The target is the Mug135-like C-terminal domain-containing protein from Mycena albidolilacea.

Target sequence: MCEKAIMELVGGPGAMPAWFQAWNANEFQPLKDAVDAIRIDLATFRAQFANGRCATGHQAPFEVVLFVSGDDPTGAPHNLTAIQNATDITLLSPAELTSYLMGYGLSAQGNPVVRTRRLARHIGYFGLLRI

Starting nanobody binder, numbered sequentially along the chain: QVQLQESGGGLVQPGGSLRLSCTASESFAYFRALGWYRQISGKERELVARIYYVNGITDYSDSVKGRFTITRDNTKNTVYLQMNSLKRGDTAVYYCNAEKSRFSSSRDIWGQGTQVTVSS

The two are predicted to dock like this:
Amino acid sequence: MCEKAIMELVGGPGAMPAWFQAWNANEFQPLKDAVDAIRIDLATFRAQFANGRCATGHQAPFEVVLFVSGDDPTGAPHNLTAIQNATDITLLSPAELTSYLMGYGLSAQGNPVVRTRRLARHIGYFGLLRI
Amino acid sequence: QVQLQESGGGLVQPGGSLRLSCTASESFAYFRALGWYRQISGKERELVARIYYVNGITDYSDSVKGRFTITRDNTKNTVYLQMNSLKRGDTAVYYCNAEKSRFSSSRDIWGQGTQVTVSS
């Protein structure tokens, strides 16, 4: 359904009938949200899979794994240090480690070893970490 | 079907204080930012305060800096707006907002609004 054409026919959001507003809220917007979630999940899975094939990341850098919001951790407003290899994971400051874990919807609790391993596994790296 | 539930609006005298709350039906991790907008009668909706989820950086409109404070409780999926030193010009409908990233094709989620009236 063309959202733009519907808006033009009914004179914009403020003029929309109650039945259309209910349909949009209960049917259309949930569908859009589901599609967005699938797009983010697919991009995330692809990056995680690629990173699992990169060994330590020193020969071919790890790909960025999107936050659950769909944001790039290295882009604005987050501006986090990129994780390109296994060493980069271990060199994150405690604050950046917390930010990564929060953006991935993961617990930020635990000692540094537990927290670092949690992040590594989420981005697709299951190898050794020199913590 | 993310929903935002607002509370805490009402009538208050000039110089008074009020705390608004907004609870989301799912984790804040799915949003770039959470915040409050207001619509003063006869004007367009304007940003009041915003907090970015990951880094906690806050953004305030100039008209409320120093008087309003946005905070959050991620364990309760709730964001708060503490409004101090309220002025008659703060009278408006206040809306909670959850901001989506541009990667998402969906746009922002809005609450239904809560009235704040500053009057003697």
């Amino acid at each position: 359904m063309c959202e733009k054409a519907i808006m033009e026919l009914v004179g914009g959001p403020g003029a929309m009938p109650a039945w259309f507003q209910a349909w949009n809220a209960n049917e259309f917007q949930p569908l859009k949200d589901a599609v967005d979630a699938i797009r983010i999940d697919l991009a995330t899975f692809r990056a995680q899979f690629a990173n699992g094939r990169c060994a330590t990341g020193h020969q071919a850098p790890f790909e960025v794994v999107l936050f659950v919001s769909g944001d790039d951790p290295t882009g604005a407003p987050h501006n986090l240090t990129a994780i390109q290899n296994a060493t980069d994971i271990t060199l994150l400051s405690p604050a950046e480690l917390t930010s990564y874990l929060m953006g991935y919807g993961l617990s930020a609790q635990g000692n540094p070893v537990v927290r670092t391993r949690r992040l590594a596994r989420h981005i697709g790296y299951f190898g050794l970490l020199r913590i | 079907q993310v929903q935002l539930q607002e509370s805490g609006g009402g009538l208050v005298q000039p110089g008074g204080s009020l705390r608004l709350s907004c609870t989301a039906s799912e984790s804040f991790a799915y949003f770039r930012a959470l915040g409050w907008y207001r619509q003063i009668s006869g004007k367009e909706r304007e940003l009041v305060a915003r907090i970015y989820y990951v880094n906690g950086i806050t953004d305030y409109s100039d008209s409320v800096k120093g008087r309003f404070t946005i905070t959050r409780d991620n364990t309760k999926n709730t964001v708060y707006l503490q409004m101090n030193s309220l002025k008659r010009g703060d009278t408006a409908v206040y809306y909670c907002n959850a901001e989506k990233s541009r990667f998402s094709s969906s746009r922002d989620i809005w609450g239904q609004g809560t009235q704040v009236t500053v009057s003697s």

The structures and binding effects described here, however plausible, are computed predictions and not measurements.

Q: The first step is Y52S in CDR2, where the binder's tyrosine rests against target P77. What is the expected binding outcome relative to the starting design?

A: Likely impaired, so the start remains the working design. The variant cannot be placed reliably on the target. An aromatic ring makes a good partner for proline, and serine is probably too small to replace it.

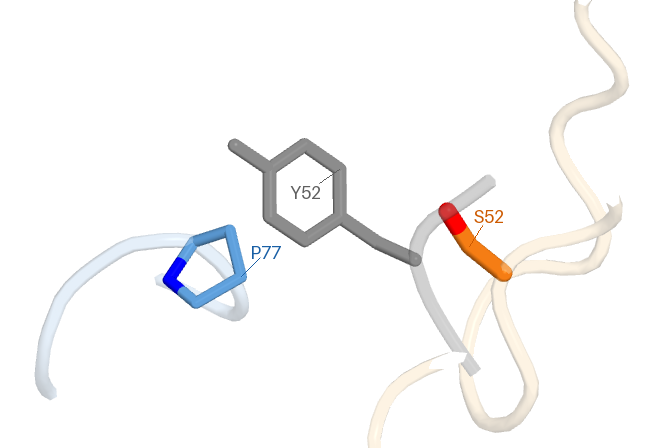
Y52S beside target P77, with the old side chain gray, the new one orange and target residues blue. Only one of the repeated predictions is pictured each time, with dashes for its possible hydrogen bonds; some don't hold up in repeat predictions, and the text doesn't count them.

Q: Binder V54, also in CDR2, nestles among target F67, H78 and S99. Could V54F give a tighter predicted hold?

A: No, the predicted hold is far looser, and valine stays. No dependable binding position emerges. A space that suits valine may be too cramped for a phenyl ring.

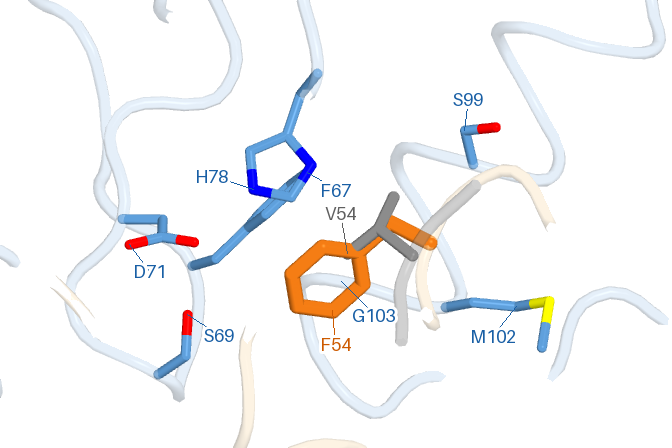
V54F with nearby target residues, including F67, H78 and S99.

Q: Binder F31 grazes target S69, and binder Y53 lies against target M102. In CDR3, F103 contacts target R39, I40, L66 and G70, with a backbone hydrogen bond to R39. Is F31A/Y53F/F103I predicted to bind more tightly or more loosely?

A: Far more loosely in the model, so the step is discarded. Its placement is uncertain. Losing the well-surrounded ring at 103 is a plausible cause, but the mutations cannot be separated.

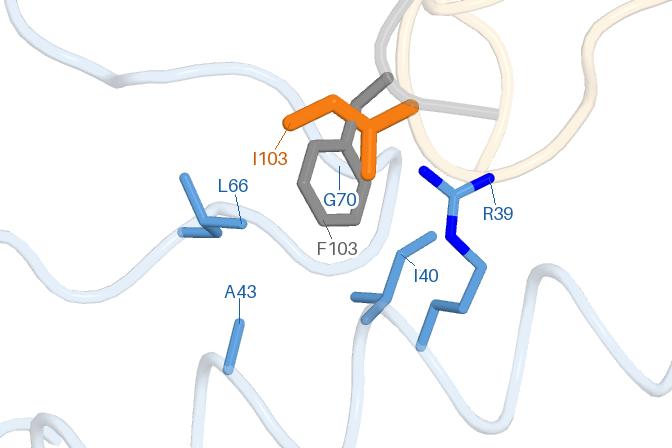
F103I overlaid on the earlier design's pose, near target R39, I40, L66 and G70.

Q: F31S/S101A/F103L changes binder F31 and F103 again, along with CDR3's S101, which hydrogen-bonds to the backbone of target S69. What is the predicted consequence?

A: Predicted binding is about unchanged, and the working design stands. Binder S31 still skims target S69, A101 sits against target G70 and D71, and L103 only brushes target G70. Binder S106 loses its hydrogen bond to target D33, while R107 gains one to target Q29. The new contacts may offset the losses.

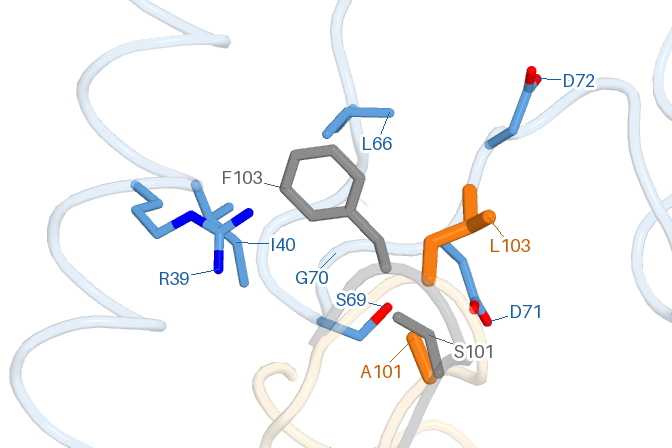
F103L and S101A near target R39, I40, L66, S69, G70 and D71.

Q: Binder Y53 meets target M102, V54 meets target F67, H78 and S99, and S106 hydrogen-bonds to target D33. What outcome is expected from Y53K/V54I/S106T?

A: Binding is predicted to be greatly impaired, and nothing is kept. The model finds no trustworthy arrangement. Lysine may suit methionine less well than a ring does, or isoleucine may crowd the valine's space, but neither is tested alone.

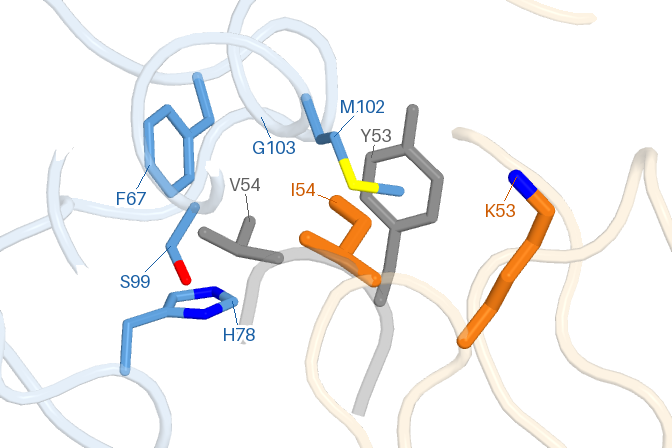
V54I and Y53K with target F67, H78, S99, M102 and G103.

Q: Binder Y30 leans on target V68, L34 has no consistent target contact, and S104 hydrogen-bonds to target D36. Could Y30R/L34M/S104D tighten the modelled hold?

A: No, the modelled hold is much looser, and the step is dropped. Its geometry is unresolved. One suspect is the new aspartate, which would put a negative charge beside target D36.

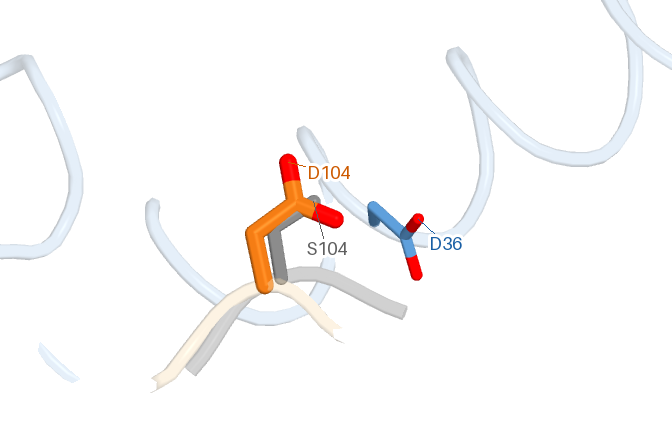
S104D next to target D36.

Q: Now S104D comes alone, replacing the binder hydroxyl that bonds to target D36. Is this variant expected to be a tighter or a looser binder?

A: It is expected to be far looser, so serine stays. Again there is no reliable placement. This mutation is enough to cause a large drop, probably through repulsion between carboxylates, so the previous step says little about Y30R or L34M.

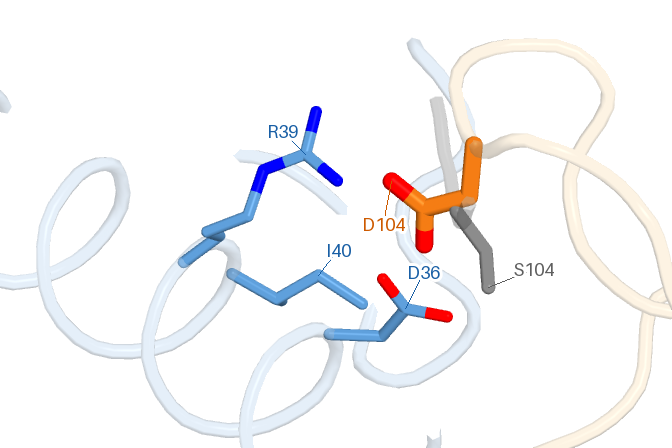
S104D with target D36, R39 and I40.

Q: Binder Y30 contacts target V68, S101 bonds to the backbone of target S69, and F103 lies among target R39, I40, L66 and G70. What does Y30L/S101Y/F103W do to predicted binding?

A: Predicted binding becomes much weaker, and the working design is unchanged. The complex cannot be modelled with confidence. Enlarging two nearby CDR3 residues may overfill their space, though Y30L could also contribute.

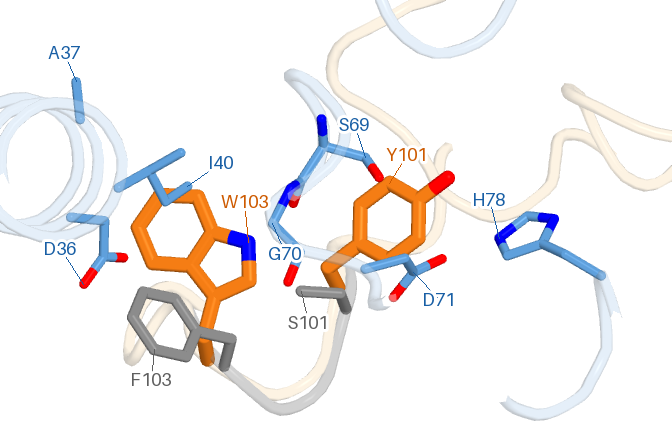
F103W and S101Y overlaid on the earlier design's pose, near target I40, S69, G70 and D71.

Q: In the binder's CDR1, A29 makes only glancing contact with target V68, S69, M102 and G105. What is the expected outcome of A29V?

A: Binding is predicted to improve, and A29V joins the working design. V29 settles against target V68 and forms a backbone-to-backbone hydrogen bond with target S69. Binder S101 gains contact with target D71, while N55 loses its bond to the backbone of target P77. The slightly larger hydrophobic side chain probably fills spare room and helps seat the loop.

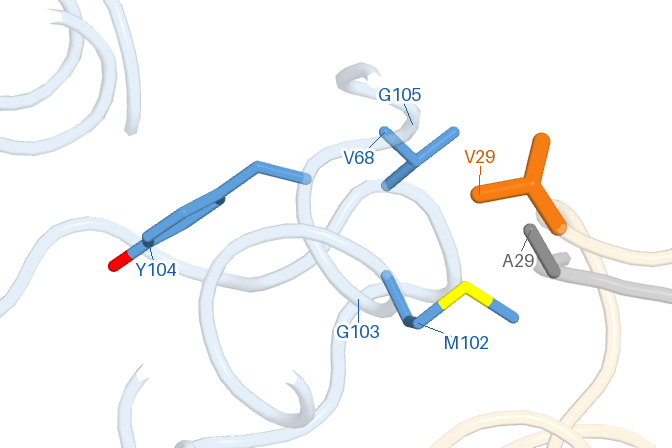
A29V among target V68, M102, G103, Y104 and G105.

Q: Binder F31 and R102 lightly touch target S69 and D71, respectively, and binder Y52 rests on target P77. Could F31W/Y52P/R102I give a tighter computed hold?

A: No, the computed hold is far looser, and these mutations are left behind. No clear binding mode appears. Proline removes the ring at 52 and may distort the backbone, but its share of the loss is unknown.

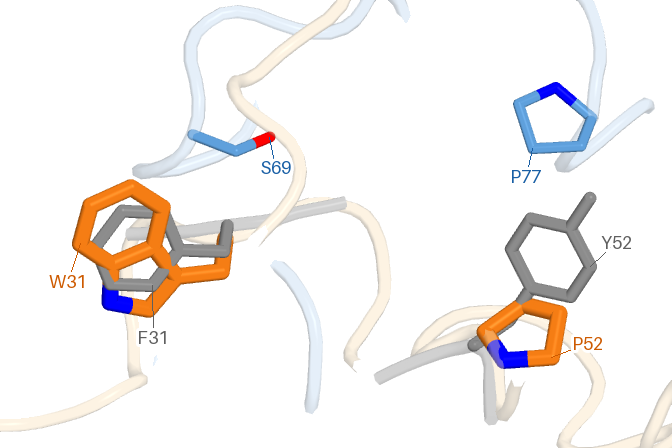
Y52P and F31W overlaid on the earlier design's pose, with target S69 and P77.

Q: Binder R107, in CDR3, only just reaches target Q29. Is R107Y predicted to bind more tightly or more loosely?

A: Much more loosely by prediction, so arginine stays. Y107 lies against target D33, and the binder shifts. New contacts form with target S69 and G103, but binder V29 leaves target V68, R32 leaves target P77, and K100 loses a salt bridge to target D33. The ring seems to gain its contact at the expense of more valuable ones.

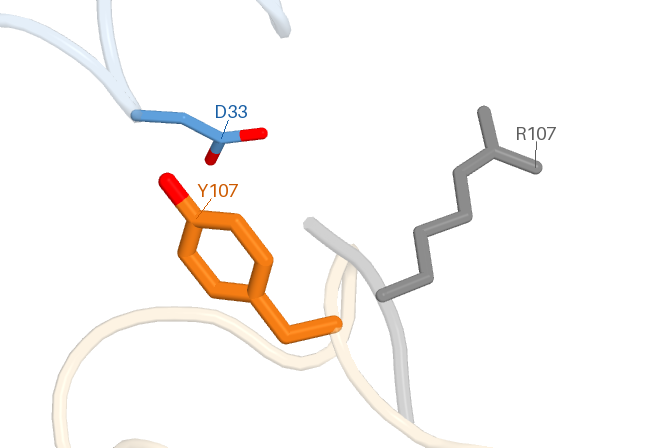
R107Y beside target D33, with the old binder laid onto the new pose.

Q: Binder Y30 lies against target V68, K100 pairs with target D33, and S104 hydrogen-bonds to target D36. What consequence is predicted for Y30R/K100R/S104Y?

A: Predicted binding becomes stronger, and all three mutations carry forward. R100 keeps the salt bridge, R30 merely skims target V68 and S69, and binder Y104 spreads over target D36 and I40. The added ring surface is a likely contributor, although no variant isolates it.

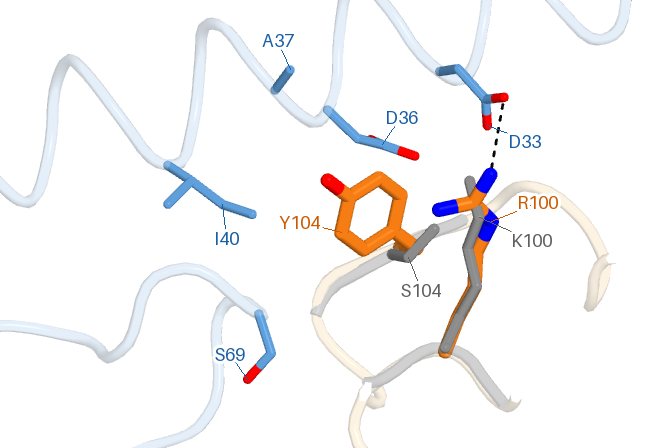
S104Y and K100R near target D33, D36, A37 and I40.

Q: Binder S101 still hydrogen-bonds to the backbone of target S69. What outcome is expected from S101Q?

A: Binding is expected to be severely impaired, and serine is retained. Q101 contacts target D71 but lacks the bond to S69. Although binder R107 gains a hydrogen bond to target Q29, F103 loses its bond to target R39 and its contacts with target I40 and L66. The longer side chain probably unseats this stretch of CDR3.

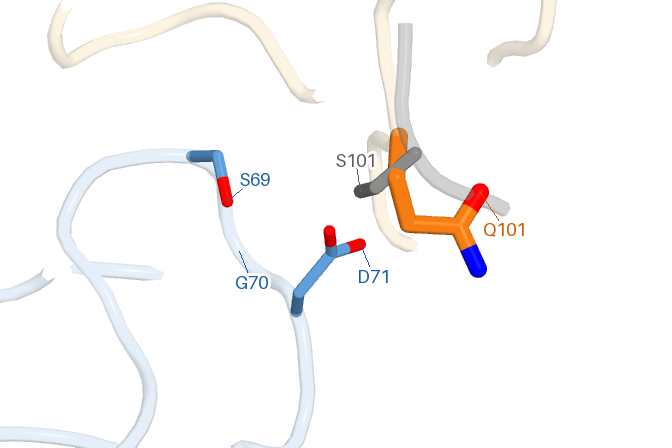
S101Q with target S69, G70 and D71.

Q: Y52S returns on the current working design, whose Y52 still meets target P77. Could it tighten the predicted hold here?

A: No, the predicted hold is again looser, and tyrosine stays. S52 makes no lasting target contact, and binder F103 and S105 lose backbone hydrogen bonds to target R39 and K32, respectively. This suggests that the CDR2 ring also helps position CDR3 on the target.

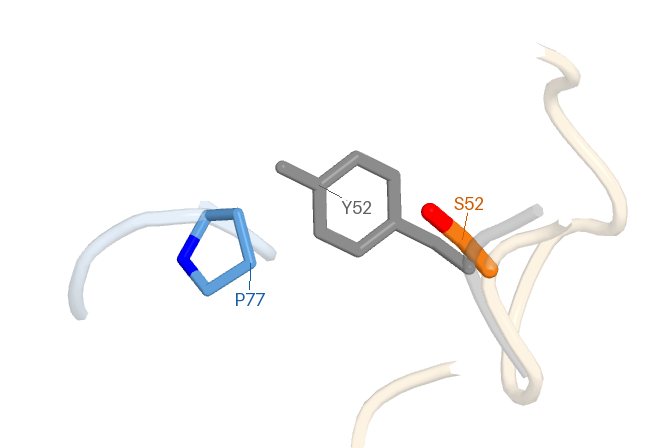
Y52S next to target P77.

Q: Binder R32 forms a salt bridge with target D71 and touches target P77. S101 bonds to target S69, and F103 sits among target R39, I40, L66 and G70. Is R32K/S101T/F103Y a tighter or a looser binder in the model?

A: Far looser in the model, so it is not adopted. Binder K32 has no stable target contact, Y52 parts from target P77, and Y103 retains only target G70. T101 keeps its hydrogen bond, and binder V29 and Y104 add contacts. Lysine may lack arginine's reach and flat bonding group, but the other mutations could share responsibility.

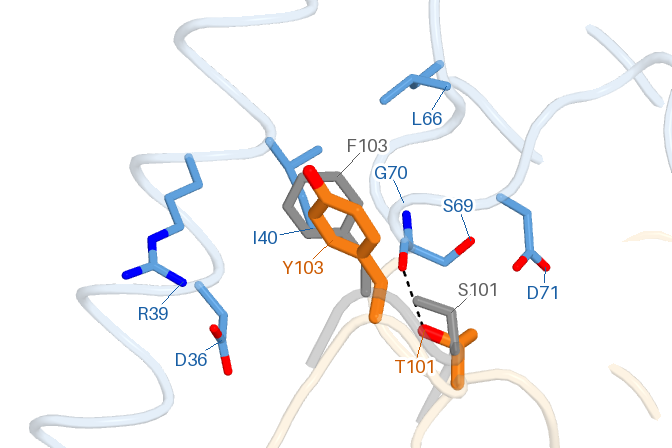
F103Y and S101T near target R39, I40, L66, S69 and G70.

Q: Binder R100 pairs with target D33, F103 occupies the same site as before, and Y104 covers target D36 and I40. What does R100K/F103Y/Y104R do to predicted binding?

A: Predicted binding stays about the same, and the working design is kept. K100 preserves the salt bridge, and Y103 keeps phenylalanine's contacts, so tyrosine can apparently fit there. R104 still covers target D36 and I40, adding a salt bridge to target D33 and hydrogen bonds to the backbone of target V68 and S69. Binder R30 also pairs with D33, while S101 trades its bond to target S69 for one to D71. The contacts do not explain why there is no net gain.

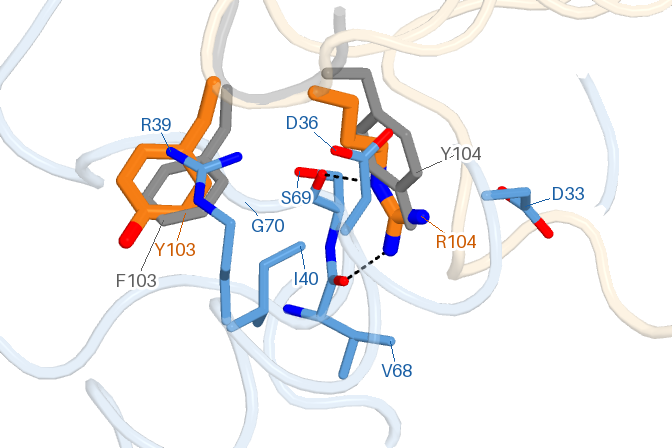
F103Y and Y104R near target D33, D36, R39, I40, V68 and S69.

The best design overall carries A29V/Y30R/K100R/S104Y. It is predicted to bind far better than the start, with a confidently modelled interface.

Final sequence: QVQLQESGGGLVQPGGSLRLSCTASESFVRFRALGWYRQISGKERELVARIYYVNGITDYSDSVKGRFTITRDNTKNTVYLQMNSLKRGDTAVYYCNAERSRFYSSRDIWGQGTQVTVSS

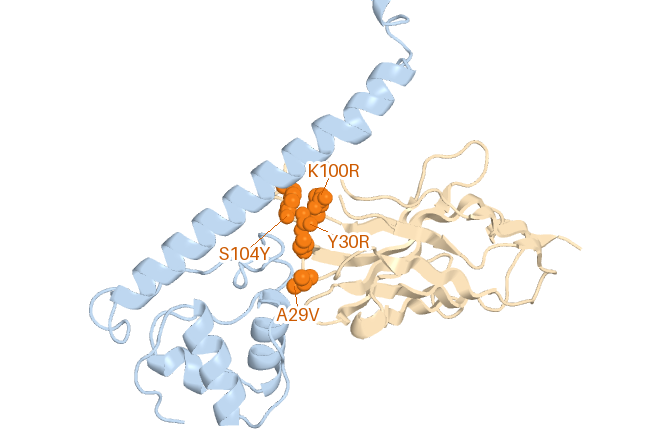
The whole final complex, with the target pale blue, the binder pale orange and side chains that differ from the start as orange spheres.

Along the target's loops and the neighbouring helix, the predictions favor closely fitted side chains: valine at binder 29 against target V68, tyrosine at 52 against target P77, and a compact valine at 54 among target F67, H78 and S99. They also support keeping binder R32 opposite target D71 and Y53 against target M102, though both change only alongside other mutations.

In CDR3, they favor a positive residue at 100 for target D33, a small residue at 101 near target S69, and a phenylalanine-sized ring at 103 against target R39, I40 and L66, although leucine is tolerated in one combination. At 104, tyrosine or arginine can reach across target D36 and I40. Binder S105 and S106 supply hydrogen bonds to target D36 and D33.

The predictions argue against a negative charge at binder 104, extra bulk at 54 or 101, removing the ring at 52, and tyrosine at 107. New contacts appear most useful when CDR3 and the contacts around target P77 stay in place.